Target sequence, chorismate mutase from Paracoccus: MTDPAPNPAPHPACGPASALPTPDEIARLPDMTALRVAMDGVDRELARLLGVRSRIVDRAAQIKAAAGLPARIDARVEQVAANARRNALAAGYDPDLAETLWRVMMDHFIRQEARVLGETDDC

Starting binder sequence, an 82-residue minibinder: SARARELERQIAIAERQIDRFQERVDRVEDELIRAIIASSSKDERKRLRREFQEVNDRALEILIKMNRRLFALIDELEAENQ

Computed backbone of the complex, before any changes:
Amino acid sequence: MTDPAPNPAPHPACGPASALPTPDEIARLPDMTALRVAMDGVDRELARLLGVRSRIVDRAAQIKAAAGLPARIDARVEQVAANARRNALAAGYDPDLAETLWRVMMDHFIRQEARVLGETDDC
Amino acid sequence: SARARELERQIAIAERQIDRFQERVDRVEDELIRAIIASSSKDERKRLRREFQEVNDRALEILIKMNRRLFALIDELEAENQ
């Protein structure tokens, strides 16, 4: 009852690094349609990576809850922000933007965790 | 320039020092978290949480200084390269 195996060269949907354009390829994009296609691909990979990050944050929240630790851990917050700046410099974009983005994301998840943790007095 | 290359070397050293320090802090904090979760004593868990906070506070002070130095070196390199 088994149909032939699926085409082994299906859509390259899951390979982020090999699917992303190089700086030279970006510089040679010929028109706005090509730019939009490249941007849409980049945005999908960003969304995928943010989903992975969100799941890691969820797991971290579970571990913090089990340990009775607060949602906000200041040394971690400051190091993540500093790392976001370092990573932006290495990737070639504005470290001030990176810090803004990462602080917004961290603040969002910390508020979300604090509501869950704060509904019960911690030990 | 020779100064730019020296600044690049100092930046790489500072980054490695931050990474190594963070790895040490991470290991200590993870051990404390595991100990908290494994403990059946409320008093012991409270003591371990205080110790975790103390480690975190000390690490924060040190990391702030290390990152401040790193970004000062980065600013100097940018100035040298303009």
């Amino acid at each position: 009852m088994t149909d032939p195996a699926p085409n082994p060269a299906p859509h390259p949907a899951c390979g982020p690094a090999s699917a992303l354009p190089t700086p030279d390829e970006i510089a040679r994009l010929p028109d706005m349609t090509a730019l939009r296609v490249a941007m849409d691909g980049v945005d999908r990979e960003l969304a995928r990576l943010l989903g992975v990050r969100s799941r890691i944050v969820d797991r971290a929240a579970q571990i913090k809850a089990a340990a009775g630790l607060p949602a906000r851990i200041d040394a971690r917050v400051e190091q993540v922000a500093a790392n976001a700046r370092r990573n932006a410099l290495a990737a070639g974009y504005d470290p001030d933007l990176a810090e803004t983005l990462w602080r917004v994301m961290m603040d969002h998840f910390i508020r979300q965790e604090a509501r869950v943790l704060g509904e019960t007095d911690d030990c | 320039s020779a100064r730019a290359r020296e600044l690049e070397r100092q930046i790489a050293i500072a980054e490695r020092q931050i990474d190594r320090f963070q790895e040490r802090v991470d290991r200590v904090e993870d051990e404390l978290i595991r100990a908290i979760i494994a403990s059946s004593s409320k008093d012991e868990r409270k003591r371990l949480r205080r110790e975790f906070q103390e480690v975190n506070d000390r690490a924060l002070e040190i990391l702030i200084k290390m990152n401040r130095r790193l970004f000062a070196l980065i600013d100097e390199l940018e100035a040298e390269n303009q």

The site on the target is mostly helical. At one end, Ala66 and Ala67 lead into a loop containing Gly68, Leu69 and Ile73. A more polar stretch follows, from Asp74 to Leu89, carrying Arg76, Gln79, Arg85 and Arg86. The binder meets this surface with two helices.

All structures and binding outcomes here come from computer models, not measurements. Each round tests a mutation on the current lead, which is initially the starting design.

Round 1. Does Gln22Arg tend to improve or spoil predicted binding?

Prediction: It seems to do neither. On the binder's first helix, glutamine and arginine both rest against target Gln79. The added charge finds no new partner, and the mutation is not kept.

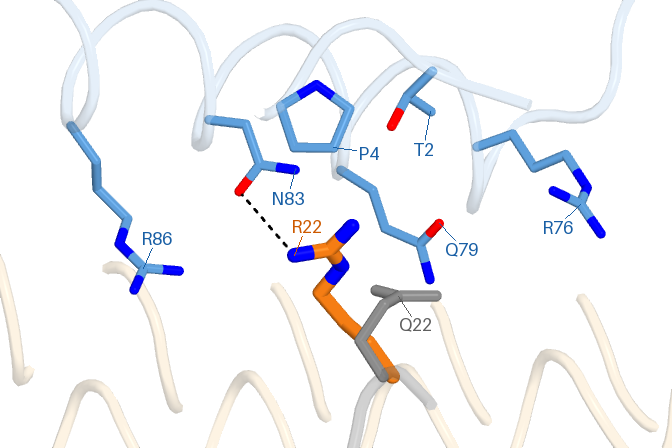
Gln22Arg, with the old side chain in gray, the new one in orange, and target residues including Arg76, Gln79, Asn83 and Arg86 in blue. In every panel, a dashed line is a polar contact in that particular model; only those that persist from model to model count as bonds in the text.

Round 2. Does Gln22His sacrifice modelled binding strength?

Prediction: No, strength is preserved. Histidine's small ring keeps the contact with target Gln79 without extending it. The current lead stays as it is.

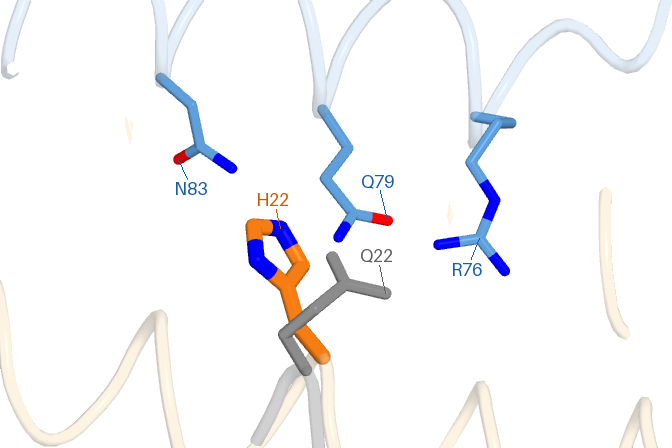
Gln22His with target Arg76, Gln79 and Asn83.

Round 3. What consequence is Lys46Met expected to have for binding?

Prediction: Essentially none. This second-helix lysine only grazes target Cys123, and methionine makes no lasting contact, so little seems to be at stake. Lys46 stays.

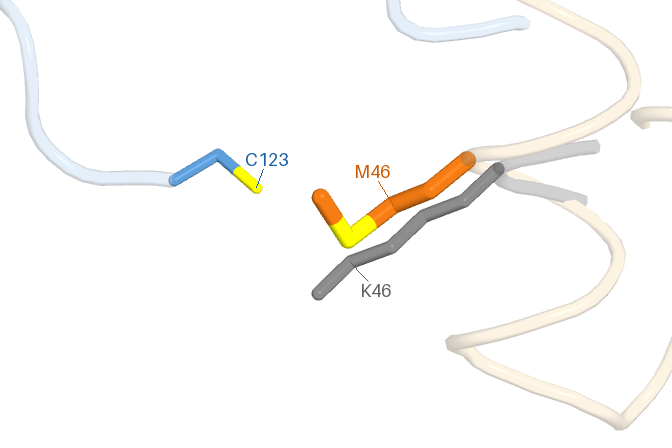
Lys46Met with target Cys123.

Round 4. Does Arg49Val reduce computed affinity?

Prediction: Yes, affinity seems to decrease. Arg49, on the binder's second helix, hydrogen-bonds to the backbone of target Ala67 and lies against Gly68 and Cys123. Valine's short side chain cannot donate that bond and merely brushes Ala67, which probably explains the decline. Farther away, binder Glu15 and Asn67 lose their packing with target Arg86 and Ala82, respectively. Arg49 is retained.

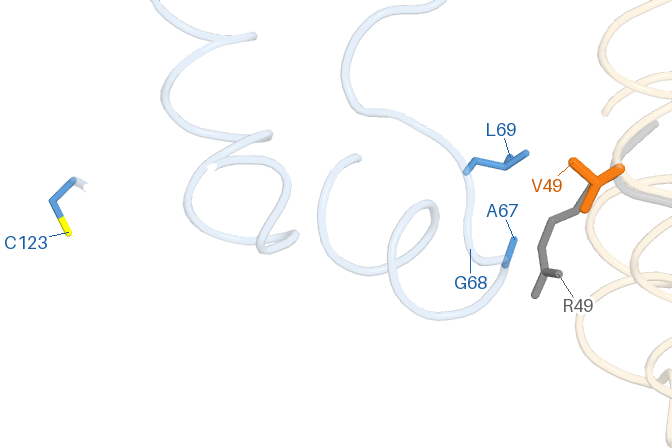
Arg49Val with target Ala67, Gly68, Leu69 and Cys123.

Round 5. Does Ile74Leu weaken or strengthen predicted binding?

Prediction: Neither; it holds steady. Both hydrophobic side chains reach target Leu89 from the second helix, suggesting that their branching matters little. The current lead keeps Ile74.

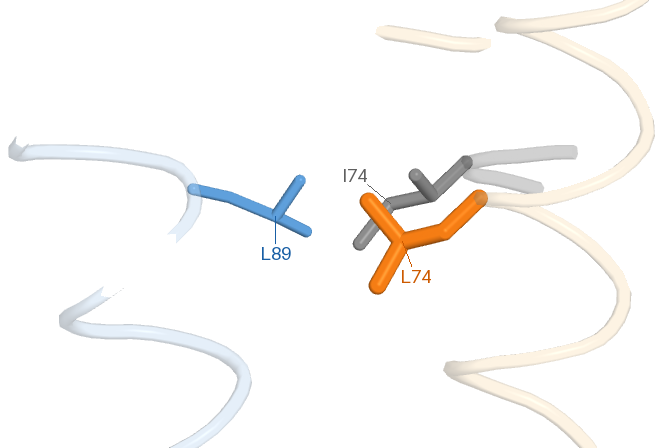
Ile74Leu with target Leu89.

Round 6. Is Glu15Gly expected to improve or spoil binding?

Prediction: Apparently neither. Glu15, on the binder's first helix, leans on target Arg86 and forms a salt bridge with it, whereas glycine hardly reaches it. The bridge may be dispensable because binder Asp19 also pairs with that arginine. The mutation is not carried forward.

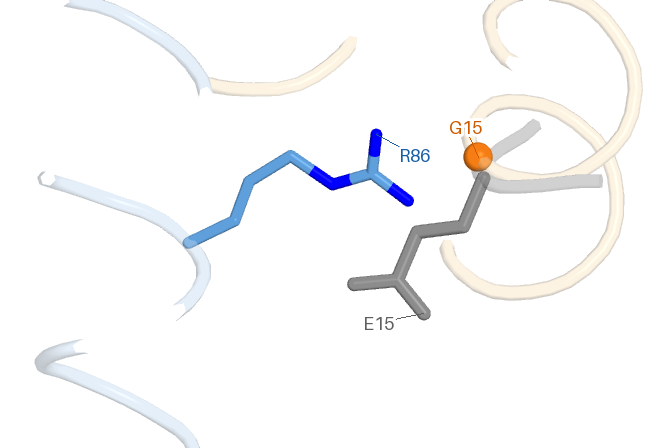
Glu15Gly with target Arg86.

Round 7. Does Asp19Gln sacrifice computed binding strength?

Prediction: Yes, strength drops. The first-helix aspartate forms a salt bridge with target Arg86, while neutral glutamine has no stable target contact. Binder Gln22 gains a hydrogen bond to target Asn83, but binder Glu15, Gln22 and Asn67 lose packing against target Arg86, Gln79 and Ala82, respectively. The charge pair may therefore help seat the surrounding interface. Asp19 stays.

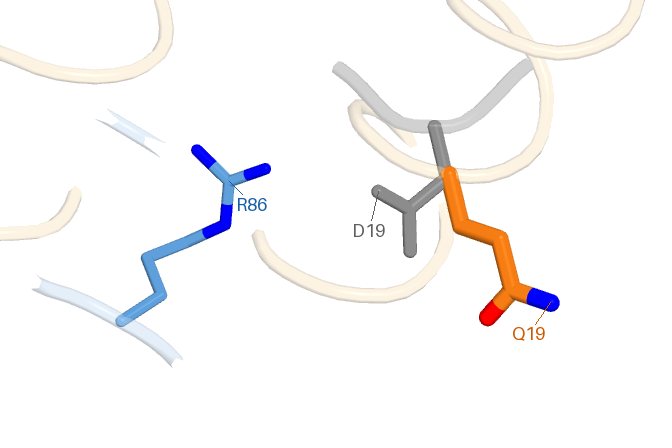
Asp19Gln with target Arg86.

Round 8. What does Phe71Met do to modelled binding?

Prediction: Binding becomes weaker. From the second helix, the phenylalanine ring lies against target Arg85 and Arg86, whereas methionine only skims Arg85 and Leu89. A flat aromatic face probably suits these arginines better than a flexible chain does. Phe71 is retained.

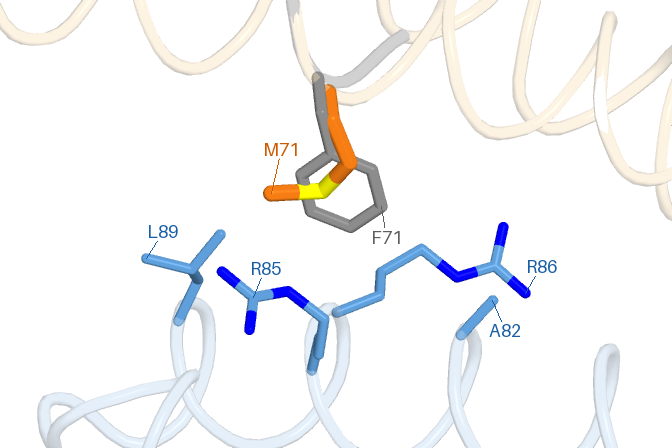
Phe71Met with target Ala82, Arg85, Arg86 and Leu89.

Round 9. Does Leu60Ala reduce predicted affinity?

Prediction: No, affinity seems steady. This second-helix leucine touches target Asp74, Ala75 and Glu78, and alanine keeps only Ala75. A nonpolar side chain may gain little from lying against the acidic residues. The current lead is unchanged.

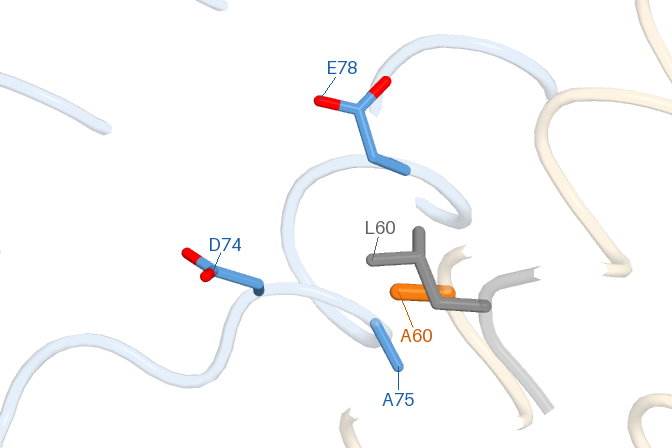
Leu60Ala with target Asp74, Ala75 and Glu78.

Round 10. Does Arg49Phe weaken or strengthen modelled binding?

Prediction: It weakens it. Phenylalanine cannot reproduce arginine's hydrogen bond to the backbone of target Ala67. The modelled arrangement is too uncertain to say what the ring touches instead, but losing that bond would fit the valine result too. Arg49 stays.

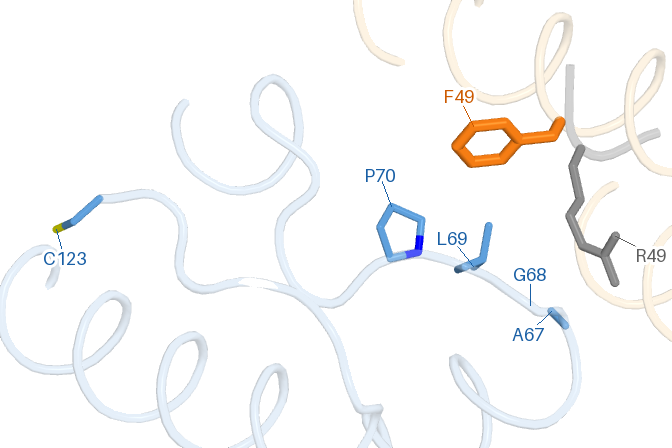
Arg49Phe with target Ala67, Gly68, Leu69, Pro70 and Cys123.

Round 11. Does Gln22Trp tend to improve or spoil predicted binding?

Prediction: It improves it greatly. Where glutamine meets only target Gln79, tryptophan spreads across Ala75, Arg76 and Gln79. Its broad double ring likely covers surface that glutamine, arginine and histidine all leave unused. The Trp22 design becomes the current lead.

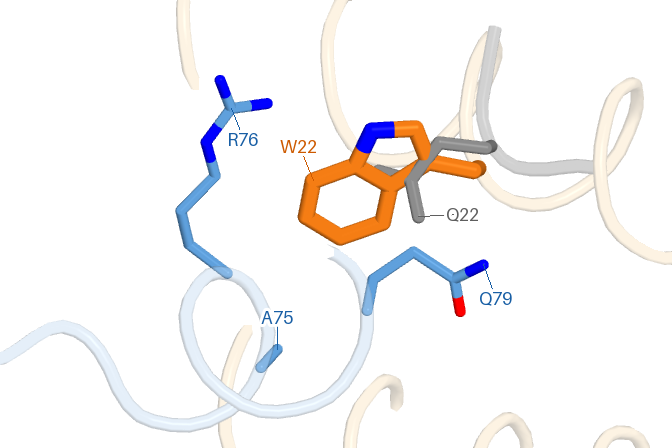
Gln22Trp with target Ala75, Arg76 and Gln79.

Round 12. Does Ile74Val sacrifice modelled binding strength?

Prediction: No, strength is preserved. The smaller valine still reaches target Leu89, and binder Phe71 picks up a contact with target Ala82, with no evident net benefit. The current lead keeps Ile74.

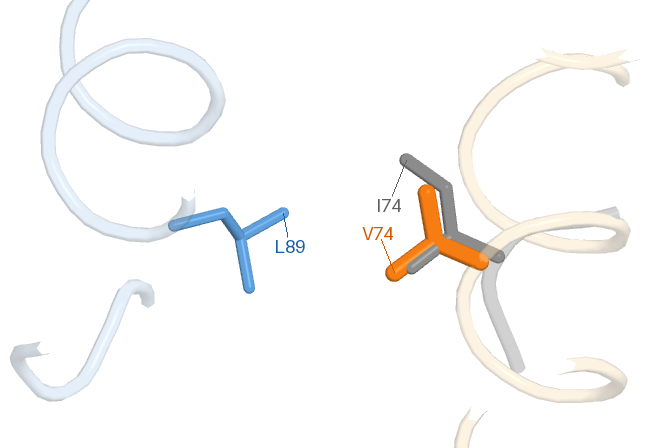
Ile74Val with target Leu89.

Round 13. What consequence does Asn56Ala have for computed binding?

Prediction: Binding becomes weaker. Asn56, on the binder's second helix, sits against target Ala75 and hydrogen-bonds to its backbone. Alanine makes only glancing contact with target Ile73 and Ala75. The missing bond is the likely cost, and a salt bridge gained between binder Glu29 and target Arg76 does not make up for it. Asn56 stays.

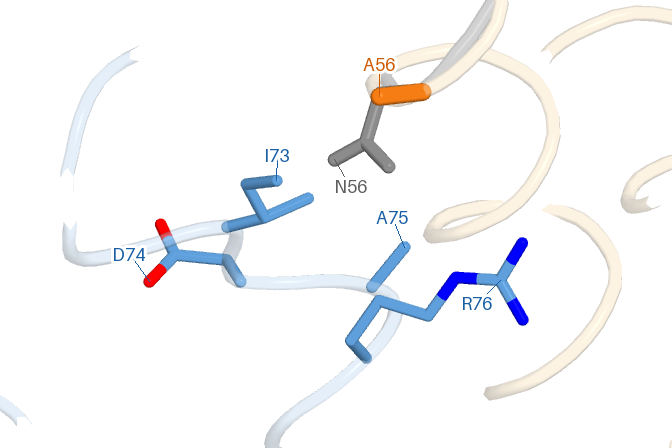
Asn56Ala with target Ile73, Asp74, Ala75 and Arg76.

Round 14. Does Trp22Glu reduce predicted affinity?

Prediction: Yes, affinity seems to fall sharply. Glutamate keeps the contact with target Gln79 but gives up Ala75 and Arg76, and binder Asn67 loses a hydrogen bond to target Gln79. Binder Glu29 again gains its bridge to target Arg76. The result supports broad coverage as the reason tryptophan helps, and Trp22 is retained.

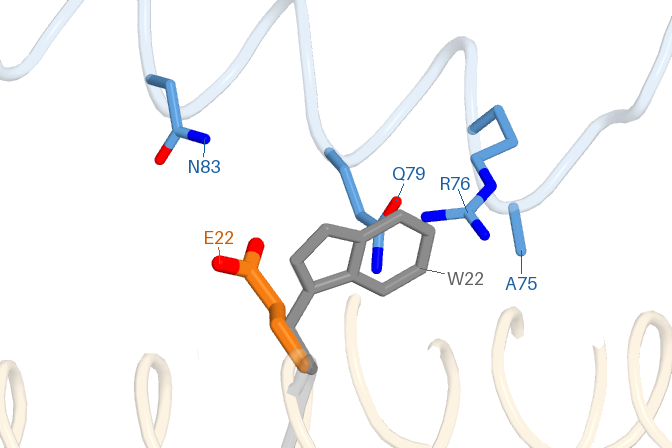
Trp22Glu with target Ala75, Arg76, Gln79 and Asn83.

Round 15. Does Arg58Glu weaken or strengthen computed binding?

Prediction: Neither; it stays about level. This second-helix position has no persistent target contact with either side chain, which probably explains why reversing its charge matters so little. The mutation is not kept.

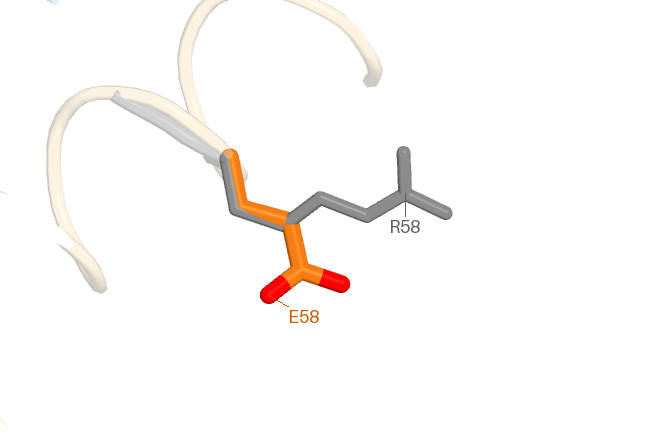
Arg58Glu, with no target residue near enough to be drawn.

Round 16. Is Asn56Asp expected to improve or spoil binding?

Prediction: It tends to improve it. Aspartate keeps asparagine's packing and backbone hydrogen bond at target Ala75, and adds a bond to the backbone of target Asp74. These residues begin a helix, where exposed backbone NH groups commonly welcome a negatively charged acceptor. That would explain why aspartate fares better than asparagine, and asparagine better than alanine. Binder Glu29 also gains the bridge to target Arg76, but the same gain accompanies Asn56Ala and Trp22Glu, so it is unlikely to be the whole explanation. This design becomes the current lead.

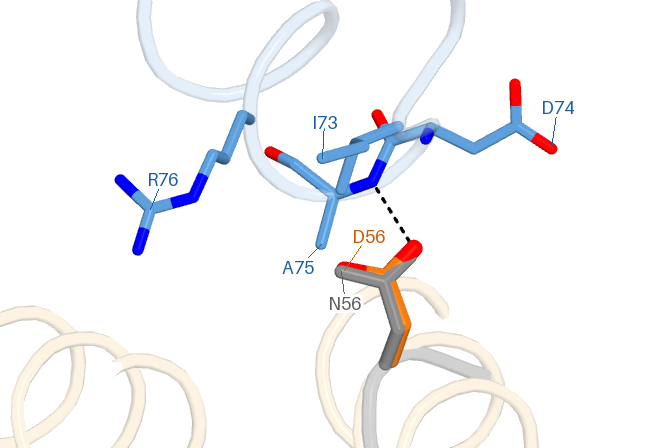
Asn56Asp with target Ile73, Asp74, Ala75 and Arg76.

The best design overall is Gln22Trp/Asn56Asp. It is predicted to bind far better than the starting design, and its interface is modelled with confidence.

Final binder sequence: SARARELERQIAIAERQIDRFWERVDRVEDELIRAIIASSSKDERKRLRREFQEVDDRALEILIKMNRRLFALIDELEAENQ

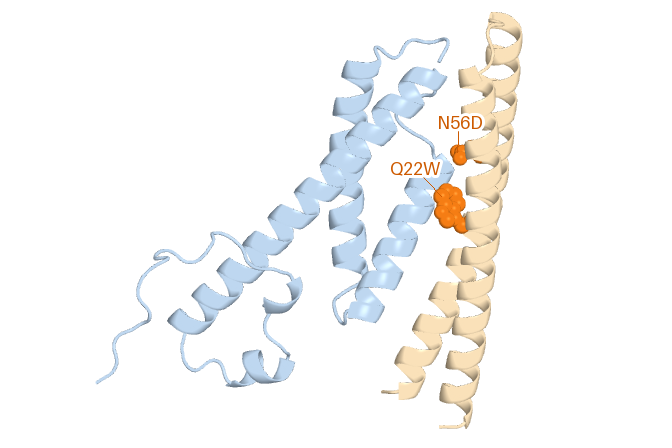
The whole final complex, with the target in pale blue, the binder in pale orange and the Gln22Trp/Asn56Asp side chains as orange spheres.

Against this target, the predictions favor a binder that engages the start of the helix around target Asp74, Ala75 and Arg76. Binder position 22 does best with tryptophan's large aromatic surface, and position 56 with aspartate, a short, charged acceptor for the target backbone. To either side, the models favor binder Arg49 as a hydrogen-bond donor to the backbone of target Ala67 and Gly68, acidic Asp19 opposite target Arg86, and aromatic Phe71 against target Arg85 and Arg86.

Other contacts appear in the final model but are untested by mutation. Among them, binder Asp26 and Glu29 pair with target Arg76, while binder Ile33, Ile36, Ile37 and Phe52 cover the nonpolar patch formed by target Ala66, Ala67, Leu69 and Ile73. Binder positions 15, 46, 58, 60 and 74 tolerate the replacements tried, without predicted gain.

In the binder, the predictions argue against a smaller polar side chain at 22, nonpolar replacements that remove the hydrogen bonds to the target backbone at 49 or 56, neutralizing the acid at 19, and trading the ring at 71 for a flexible chain.